The target was a bacterial response regulator transcription factor.

Target sequence: MPVMDGIEVIRRIRAQATPLPFYIIILTGKGEKGDIITGLEAGADDYLSKPFDAGELKARLRVGRRMLDIQKKPAARITELSQALQHIKVLQGILPICSYCKKIRDDKGYWSQVEIYISQHSQADFSHGICPDCKKKYFPELCK

Starting minibinder sequence: GPSSSDDPVLPLQPAETAEELIRQAERNLEQILEVSRGSPDPVESAADAWSYVVEIRVEDGELSPEDAERVLRVLERVVERAEELRRRR

A model of the two together, with the target as the first chain:
């Protein structure tokens, strides 16, 4: 496997379809305008010439962190929405249910009670009570 | 010469845990070490930048001093390896 120089690293990062944000800084020893331009055109966000002043380096790192925070928010929101949509789709799909015990079969072939399956695959929670028909059937004294 | 476009590149990503930060830093330093053929100067420059990343995270309350020490030990280990390879040349 060939050794990959810094410009190729930049190009590969920017060619990815990945949603993960990057902030890319070149630490340059020469500061030649052509090399800096090549790096920025390949997709670097900033550069810093040696020798590094500690204050300047920290300031640029703080800018990078701020930019990552801004870029991260949209990606995190998209992931959250996708997960919420997946839970909704589970409730809207056709569920393989046993005709006798009414358990639902998951994608691994295990059979679970409806309450357990829904709780594991959605944000729905259950409260428990007794319907009027069951109240009449099992607690007729309370229906008077 | 020694400046043949092998300047270190720091590809920073978000990191929520010390483990994620360690993985980023170590991956970056190892890649630089391979490109520099064991020369410690580019590795030391990148490790210095990572130490400031750690310092900033501690100052902002996002990284405990104990976790910061874990990250710094990883940086020191890769730098030591680069210096070891230099001594063998």
């Amino acid at each position: 496997m060939p050794v990959m120089d810094g410009i190729e690293v930049i190009r590969r990062i920017r060619a990815q379809a990945t949603p993960l944000p990057f902030y890319i800084i070149i630490l340059t020893g020469k500061g030649e305008k052509g090399d800096i331009i090549t790096g920025l055109e390949a997709g670097a966000d900033d550069y810093l010439s040696k020798p590094f002043d500690a204050g300047e380096l920290k300031a640029r790192l703080r800018v990078g962190r701020r930019m990552l925070d801004i870029q991260k928010k949209p990606a995190a929101r998209i992931t959250e929405l996708s997960q919420a949509l997946q839970h909704i789709k589970v409730l809207q799909g056709i569920l393989p249910i046993c005709s006798y015990c009414k358990k639902i079969r998951d994608d691994k072939g295990y059979w679970s009670q409806v309450e357990i399956y829904i709780s594991q695959h959605s944000q729905a929670d259950f409260s428990h009570g007794i319907c009027p028909d069951c109240k009449k059937k099992y607690f007729p004294e309370l229906c008077k | 010469g020694p400046s043949s476009s092998d300047d270190p590149v720091l590809p920073l990503q978000p990191a929520e845990t010390a483990e994620e930060l360690i993985r980023q830093a170590e991956r970056n330093l190892e890649q630089i070490l391979e490109v520099s053929r064991g020369s410690p100067d580019p590795v030391e420059s990148a490790a210095d930048a990572w130490s400031y990343v750690v310092e900033i995270r501690v100052e902002d309350g996002e990284l405990s001093p104990e976790d910061a020490e874990r990250v710094l030990r990883v940086l020191e280990r890769v730098v030591e390896r680069a210096e070891e390879l230099r001594r063998r040349r």

Binding was never measured; all structures and outcomes described here are computed predictions.

## Round 1: P8A

The P8A variant was predicted to bind the target better than the starting design. In the binder's strand, P8 had packed against target L27 and formed a backbone hydrogen bond with it. Alanine kept the bond but not the packing. The binder also gained a backbone hydrogen bond from D6 to target K50, while losing contacts from D7, Q31 and S45 to target L27, M4 and F52, respectively. Removing the rigid proline ring may have let the strand settle more favorably. This variant became the template for the next round.

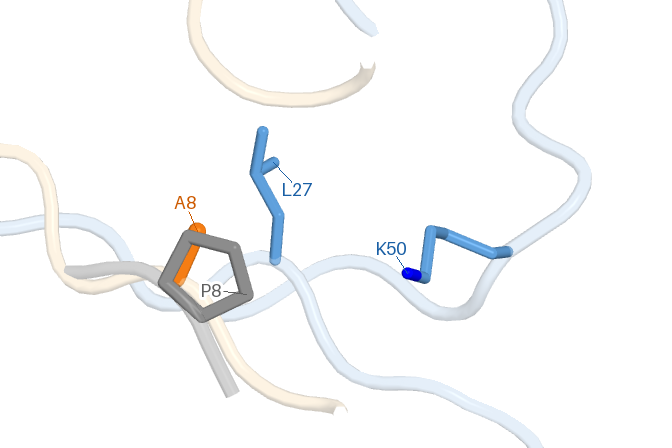
P8A near target L27 and K50, with the old side chain in gray, the new one in orange and target residues in blue. The close-ups each come from a single predicted structure, whose polar contacts are dashed; some don't hold up in repeat predictions, and the text doesn't count them.

## Round 2: S45D

Predicted affinity for S45D was similar to the template's. In the binder's second helix, aspartate turned a hydrogen bond with target K50 into a salt bridge and packed against target F52. However, binder D6 lost its bond to K50, so the gain may have been offset. The template was unchanged.

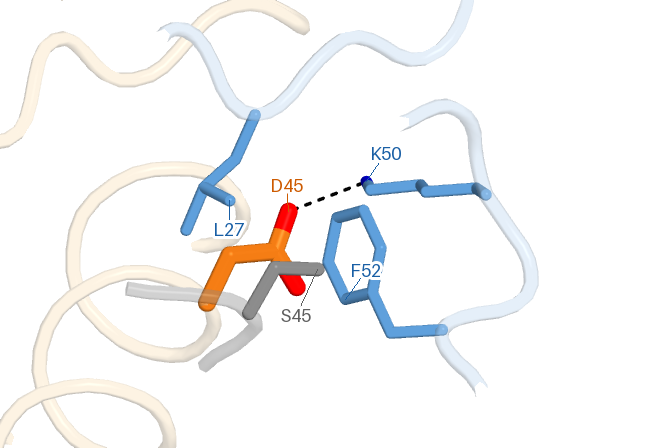
S45D with target L27, K50 and F52.

## Round 3: L10H and E55A

With L10H and E55A, modelled binding worsened sharply, and the binder could not be placed reliably. L10, in the strand, had paired through its backbone with target I25 and packed against I25 and L27. E55, in the second helix, had formed a salt bridge with target K58. The pair put a polar ring at a hydrophobic site and removed a complementary charge; either could have been responsible. Both were discarded.

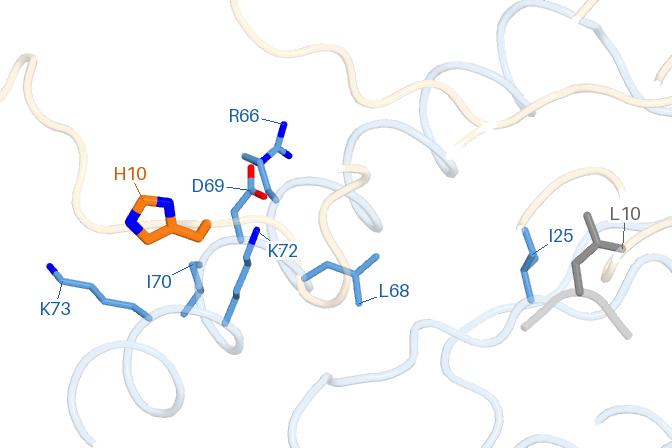
L10H, superposed on the template's pose, with target I25, R66, L68, D69, I70, K72 and K73.

## Round 4: E62Q

The E62Q variant was predicted to be about as good a binder as the template. The salt bridge from this binder loop position to target R65 became a hydrogen bond, and binder R37 gained packing against target V3. A neutral polar partner for R65 appeared sufficient here. The replacement was not retained.

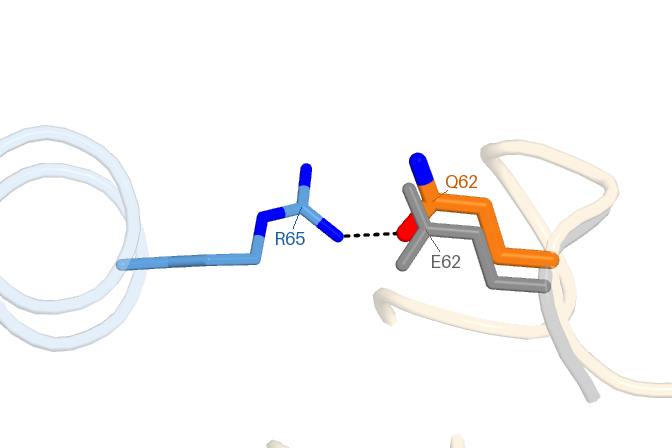
E62Q with target R65.

## Round 5: L12H and E62K

Computed affinity for L12H with E62K was far below the template's, and no dependable complex emerged. The binder's strand residue L12 had packed against target Y23 and paired with its backbone, while E62 had bridged to target R65. Histidine may have suited the hydrophobic site poorly, and lysine may have been repelled by the arginine, but these effects were not separated. Neither was kept.

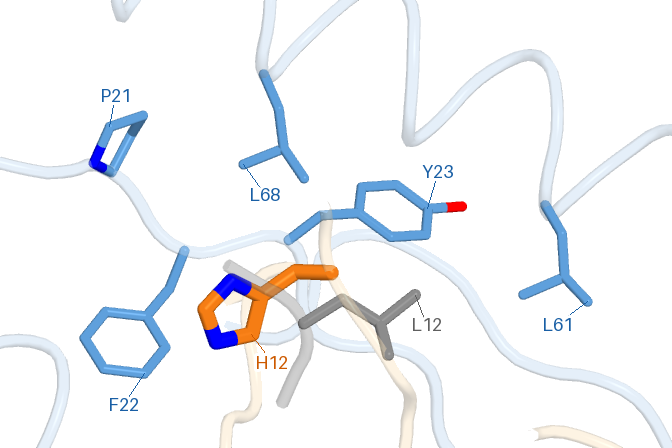
L12H, superposed on the template's pose, with target P21, F22, Y23, L61 and L68.

## Round 6: E55N

Predicted binding deteriorated greatly with E55N, leaving the binder's position uncertain. Asparagine is shorter than glutamate and uncharged, so it could not reproduce the salt bridge to target K58. As a single replacement, it identified binder position 55 as sensitive, plausibly because it faced a basic surface formed by target K58 and R62. The template kept E55.

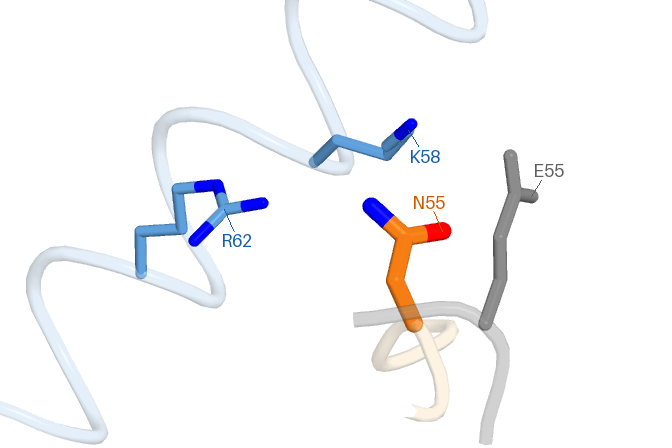
E55N, superposed on the template's pose, with target K58 and R62.

## Round 7: L10H and Q31F

The variant carrying L10H and Q31F was predicted to be a much worse binder than the template and had no well-defined binding mode. Histidine again replaced the leucine that packed against target I25 and L27. In the binder's first helix, a bulky aromatic ring replaced Q31, which had rested against target V9. The recurrence cast suspicion on L10H, although it was never tested alone. The pair was dropped.

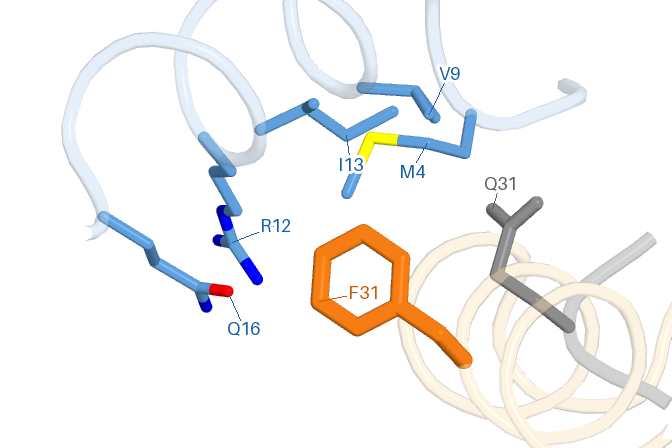
Q31F with target M4, V9, R12, I13 and Q16.

## Round 8: L12F

For L12F, predicted affinity was much lower than the template's. Like leucine, phenylalanine paired with the backbone of target Y23 and packed against that residue. It also reached target L61, G64 and L68, and binder V9 gained packing against target V9. These added contacts did not explain the decline, although the larger ring may have been awkward to accommodate. Leucine was retained.

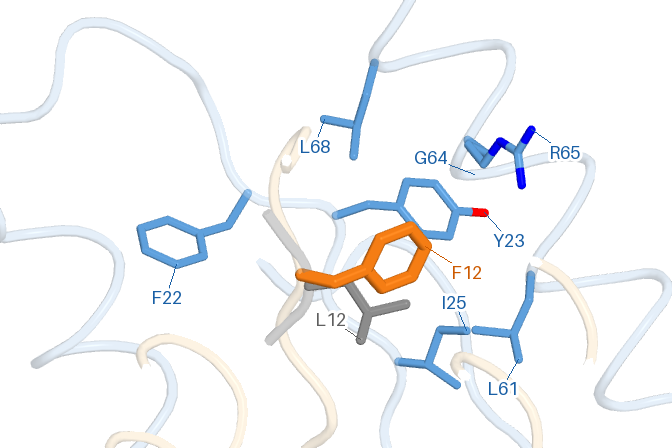
L12F with target F22, Y23, I25, L61, G64, R65 and L68.

## Round 9: V35M and E55D

Modelled binding held steady with V35M and E55D. In the binder's first helix, methionine packed against target M4, where valine had contacted V3 and D5. The shorter aspartate at position 55 only grazed target K58, and binder G1 gained a backbone hydrogen bond to target D35. The contrast with E55N suggested that negative charge mattered even without a close salt bridge, though compensation by V35M could not be excluded. The template stayed the same.

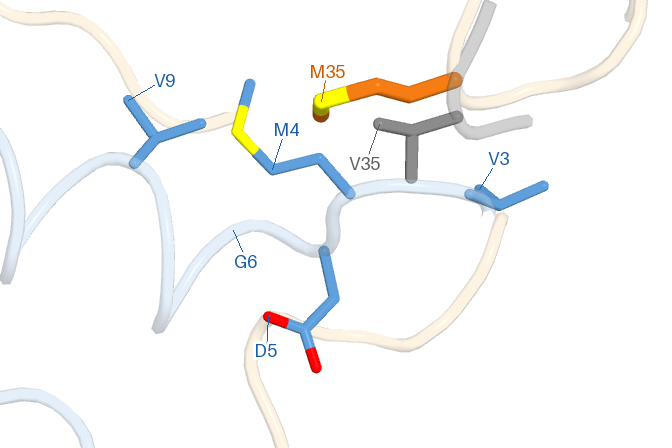
V35M with target V3, M4, D5, G6 and V9.

## Round 10: E55Y and E59Q

The E55Y and E59Q variant was predicted to bind far less well than the template, with no reliable placement on the target. Both glutamates lay on the binder's second helix, where E55 had bridged to target K58, and E59 to K58 and R62. Neutralizing them probably weakened the attraction to this basic patch, but the share due to E59Q was unknown. Neither replacement was adopted.

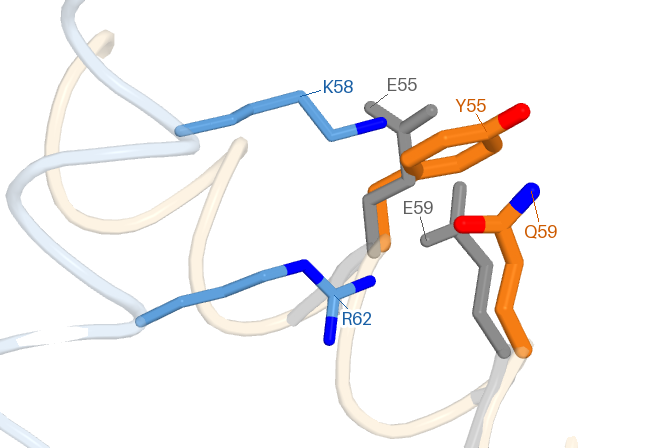
E55Y and E59Q, superposed on the template's pose, with target K58 and R62.

## Round 11: E55L

Computed affinity for E55L fell far below the template's, and the bound arrangement was unresolved. Leucine could in principle pack along the aliphatic part of target K58, but could not pair with its charge as glutamate had. Together with E55N, this suggested that neither a neutral polar group nor a hydrophobic one could stand in for the carboxylate. E55 remained.

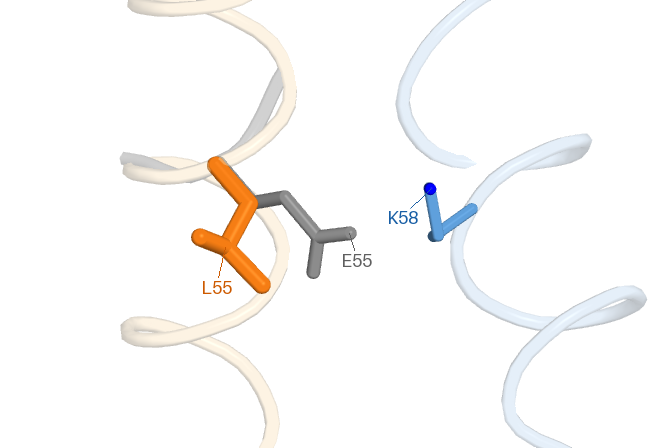
E55L, superposed on the template's pose, with target K58.

## Round 12: E59M and E62R

Predicted binding worsened greatly with E59M and E62R, and no credible complex was obtained. Binder E59 had formed salt bridges with target K58 and R62, and binder E62 with target R65. Removing one negative charge and reversing another probably disfavored this basic face. Because E62Q had been tolerated, loss of the salt bridge at position 62 alone was an unlikely explanation. Both replacements were rejected.

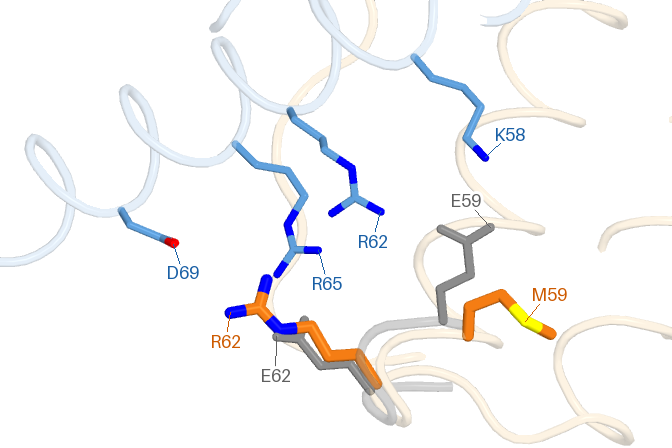
E59M and E62R, superposed on the template's pose, with target K58, R62, R65 and D69.

## Round 13: S3G and D60N

The variant with S3G and D60N was predicted to be a far poorer binder than the template, and its position was indeterminate. S3, in the binder's N-terminal tail, had made no stable contact, whereas D60, in the second helix, had bridged to target R62 and R65. Loss of that charge was the more plausible cause, although D60N was not isolated. The template was kept.

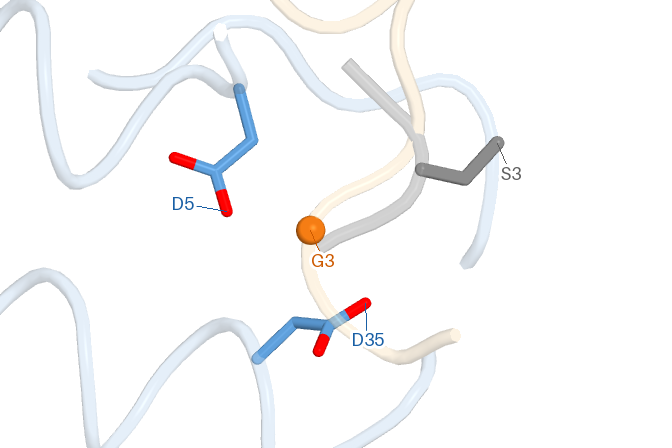
S3G with target D5 and D35.

## Round 14: P11G and R57Y

Predicted affinity for P11G with R57Y was higher than the template's. In the binder's strand, P11 had packed against target I13 and F22; glycine only brushed these residues, along with Y23 and I24. In the second helix, tyrosine packed against target R65, which R57 had scarcely reached. Binder V9 and L12 gained packing against target V9 and L68, respectively, and binder Q13 formed a hydrogen bond to target T18. Binder Q31 lost its packing against target V9.

Glycine may have let the strand adjust, while tyrosine may have relieved repulsion between arginines and offered R65 an aromatic surface. Neither could be credited individually. Both joined P8A in the new template.

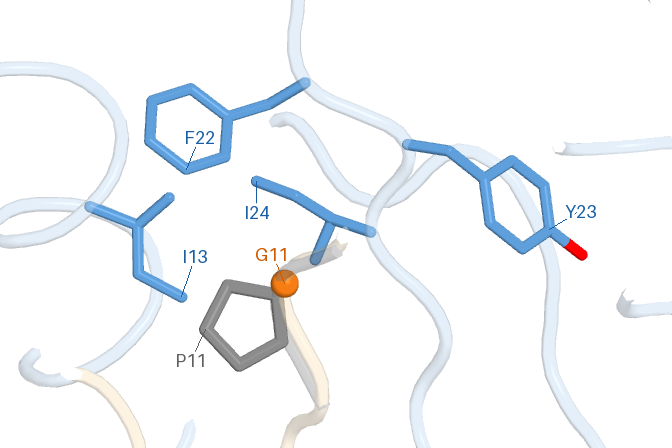
P11G with target I13, F22, Y23 and I24.

## Round 15: S36M

Modelled binding was essentially unchanged by S36M. In the binder's first helix, methionine packed against target D5, which serine had only skimmed, while binder E55 lost its packing against target K58. A hydrophobic chain probably had little to gain beside a charged aspartate. The replacement was not carried forward.

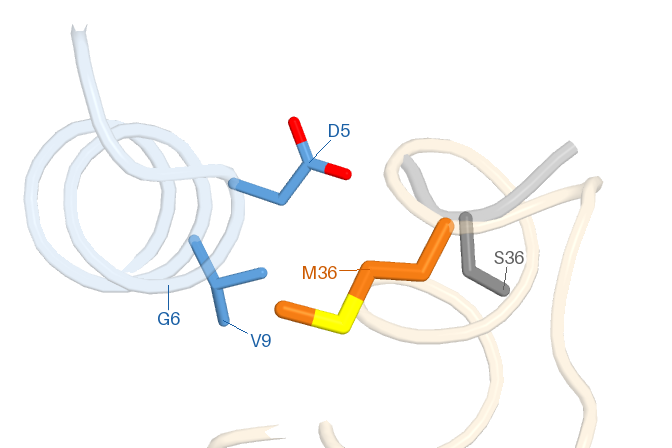
S36M with target D5, G6 and V9.

## Round 16: S5D

The S5D variant was predicted to bind about as well as the template. In the binder's tail, serine had lightly touched target P2, and aspartate found no stable partner. Binder E55 again lost its packing against target K58. Extra negative charge apparently offered little at this position, and S5 was kept.

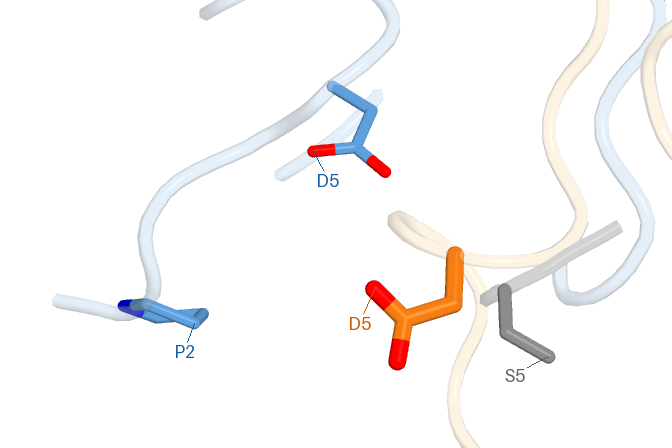
S5D with target P2 and D5.

## Round 17: S4T

Computed affinity for S4T was comparable to the template's. This binder tail residue went from a marginal contact with target P2 to no persistent contact, and packing between binder E55 and target K58 was again lost. The result was consistent with a loosely held tail that contributed little. The template was unaltered.

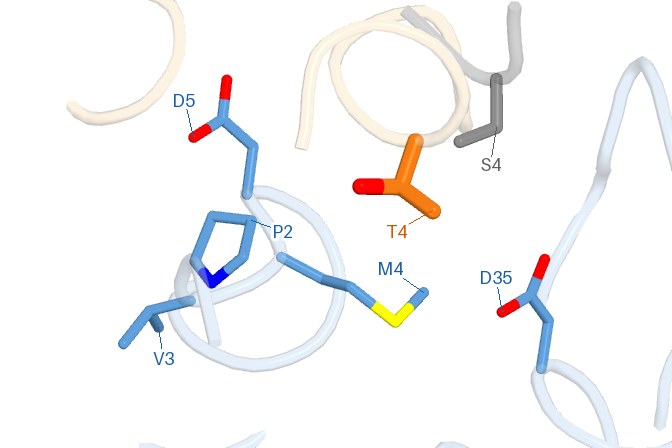
S4T with target P2, V3, M4, D5 and D35.

## Round 18: Q31M

Predicted binding remained level with Q31M. In the binder's first helix, glutamine had only grazed target V9, R12, I13 and Q16, whereas methionine packed against V9, R12 and I13. Binder I32 and P42 also gained packing against target M1. The flexible hydrophobic chain seemed to fit this partly nonpolar surface, but the added contact brought no clear benefit. It was not adopted.

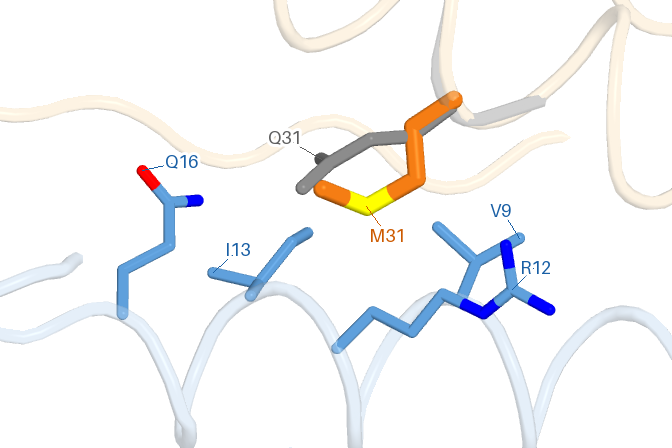
Q31M with target V9, R12, I13 and Q16.

## Round 19: S5T and L10M

The variant with S5T and L10M was predicted to match the template in binding. In the binder's tail, threonine packed against target K30, where serine had barely reached P2. In the strand, methionine preserved leucine's backbone bond and packing with target I25 and extended to L61. Binder D7 also gained packing against target I26. Set against the L10H variants, this suggested that position 10 accepted a flexible hydrophobic chain more readily than a polar ring. Neither replacement was retained.

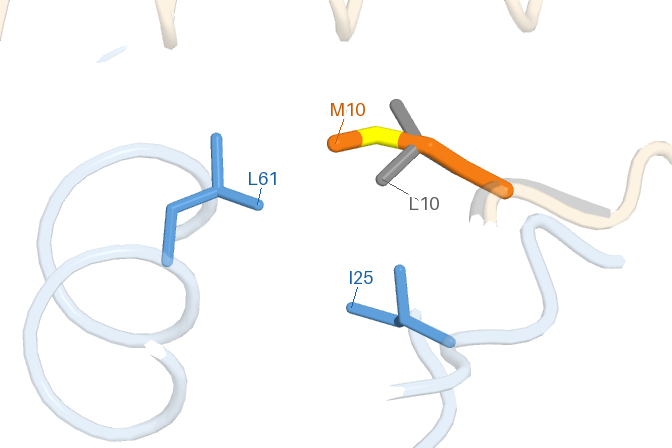
L10M with target I25 and L61.

## Final design and preferences of the target

The best design was the template from round 14, carrying P8A, P11G and R57Y. It was predicted to bind far better than the starting design, with a confidently modelled interface.

Final sequence: GPSSSDDAVLGLQPAETAEELIRQAERNLEQILEVSRGSPDPVESAADAWSYVVEIYVEDGELSPEDAERVLRVLERVVERAEELRRRR

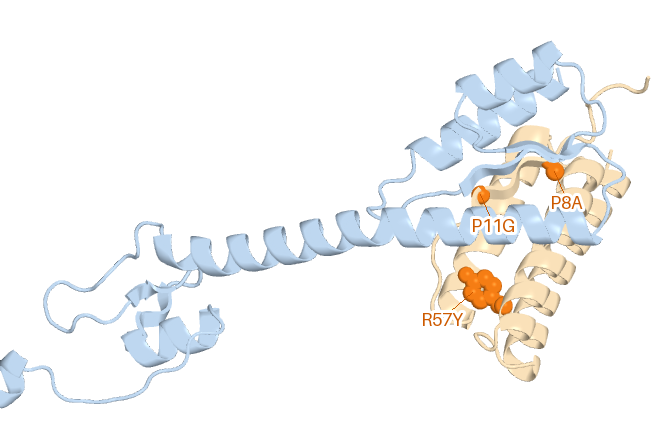
The final complex, with the target in pale blue, the binder in pale orange and side chains that differ from the start as orange spheres.

The predictions favored a binder strand whose positions 8, 10 and 12 paired through the backbone with target L27, I25 and Y23. Alanine was preferred to proline at position 8, and glycine at 11 was favorable in combination with Y57. Position 10 suited leucine or methionine, and position 12 suited leucine over the bulkier phenylalanine. Every variant with histidine at either site fared poorly, though always alongside another replacement.

They also favored an acidic second helix facing target K58, R62 and R65. The evidence for negative charge was strongest at binder position 55; support for E59 and D60 came only from paired replacements. Position 62 tolerated glutamine, but variants with a positive charge there scored among the poor binders. Alongside these charges, binder Y52, V53 and I56 packed against the target helix spanning A54 to R65, and Y57 lay against R65. Of these packing positions, only 57 was varied.

Replacements in the tail and added packing at binder positions 31, 35 and 36 brought no clear gain. Overall, the predictions favored preserving the strand pairing and the acidic face, while avoiding neutral residues at position 55 and aromatic rings at positions 10 and 12.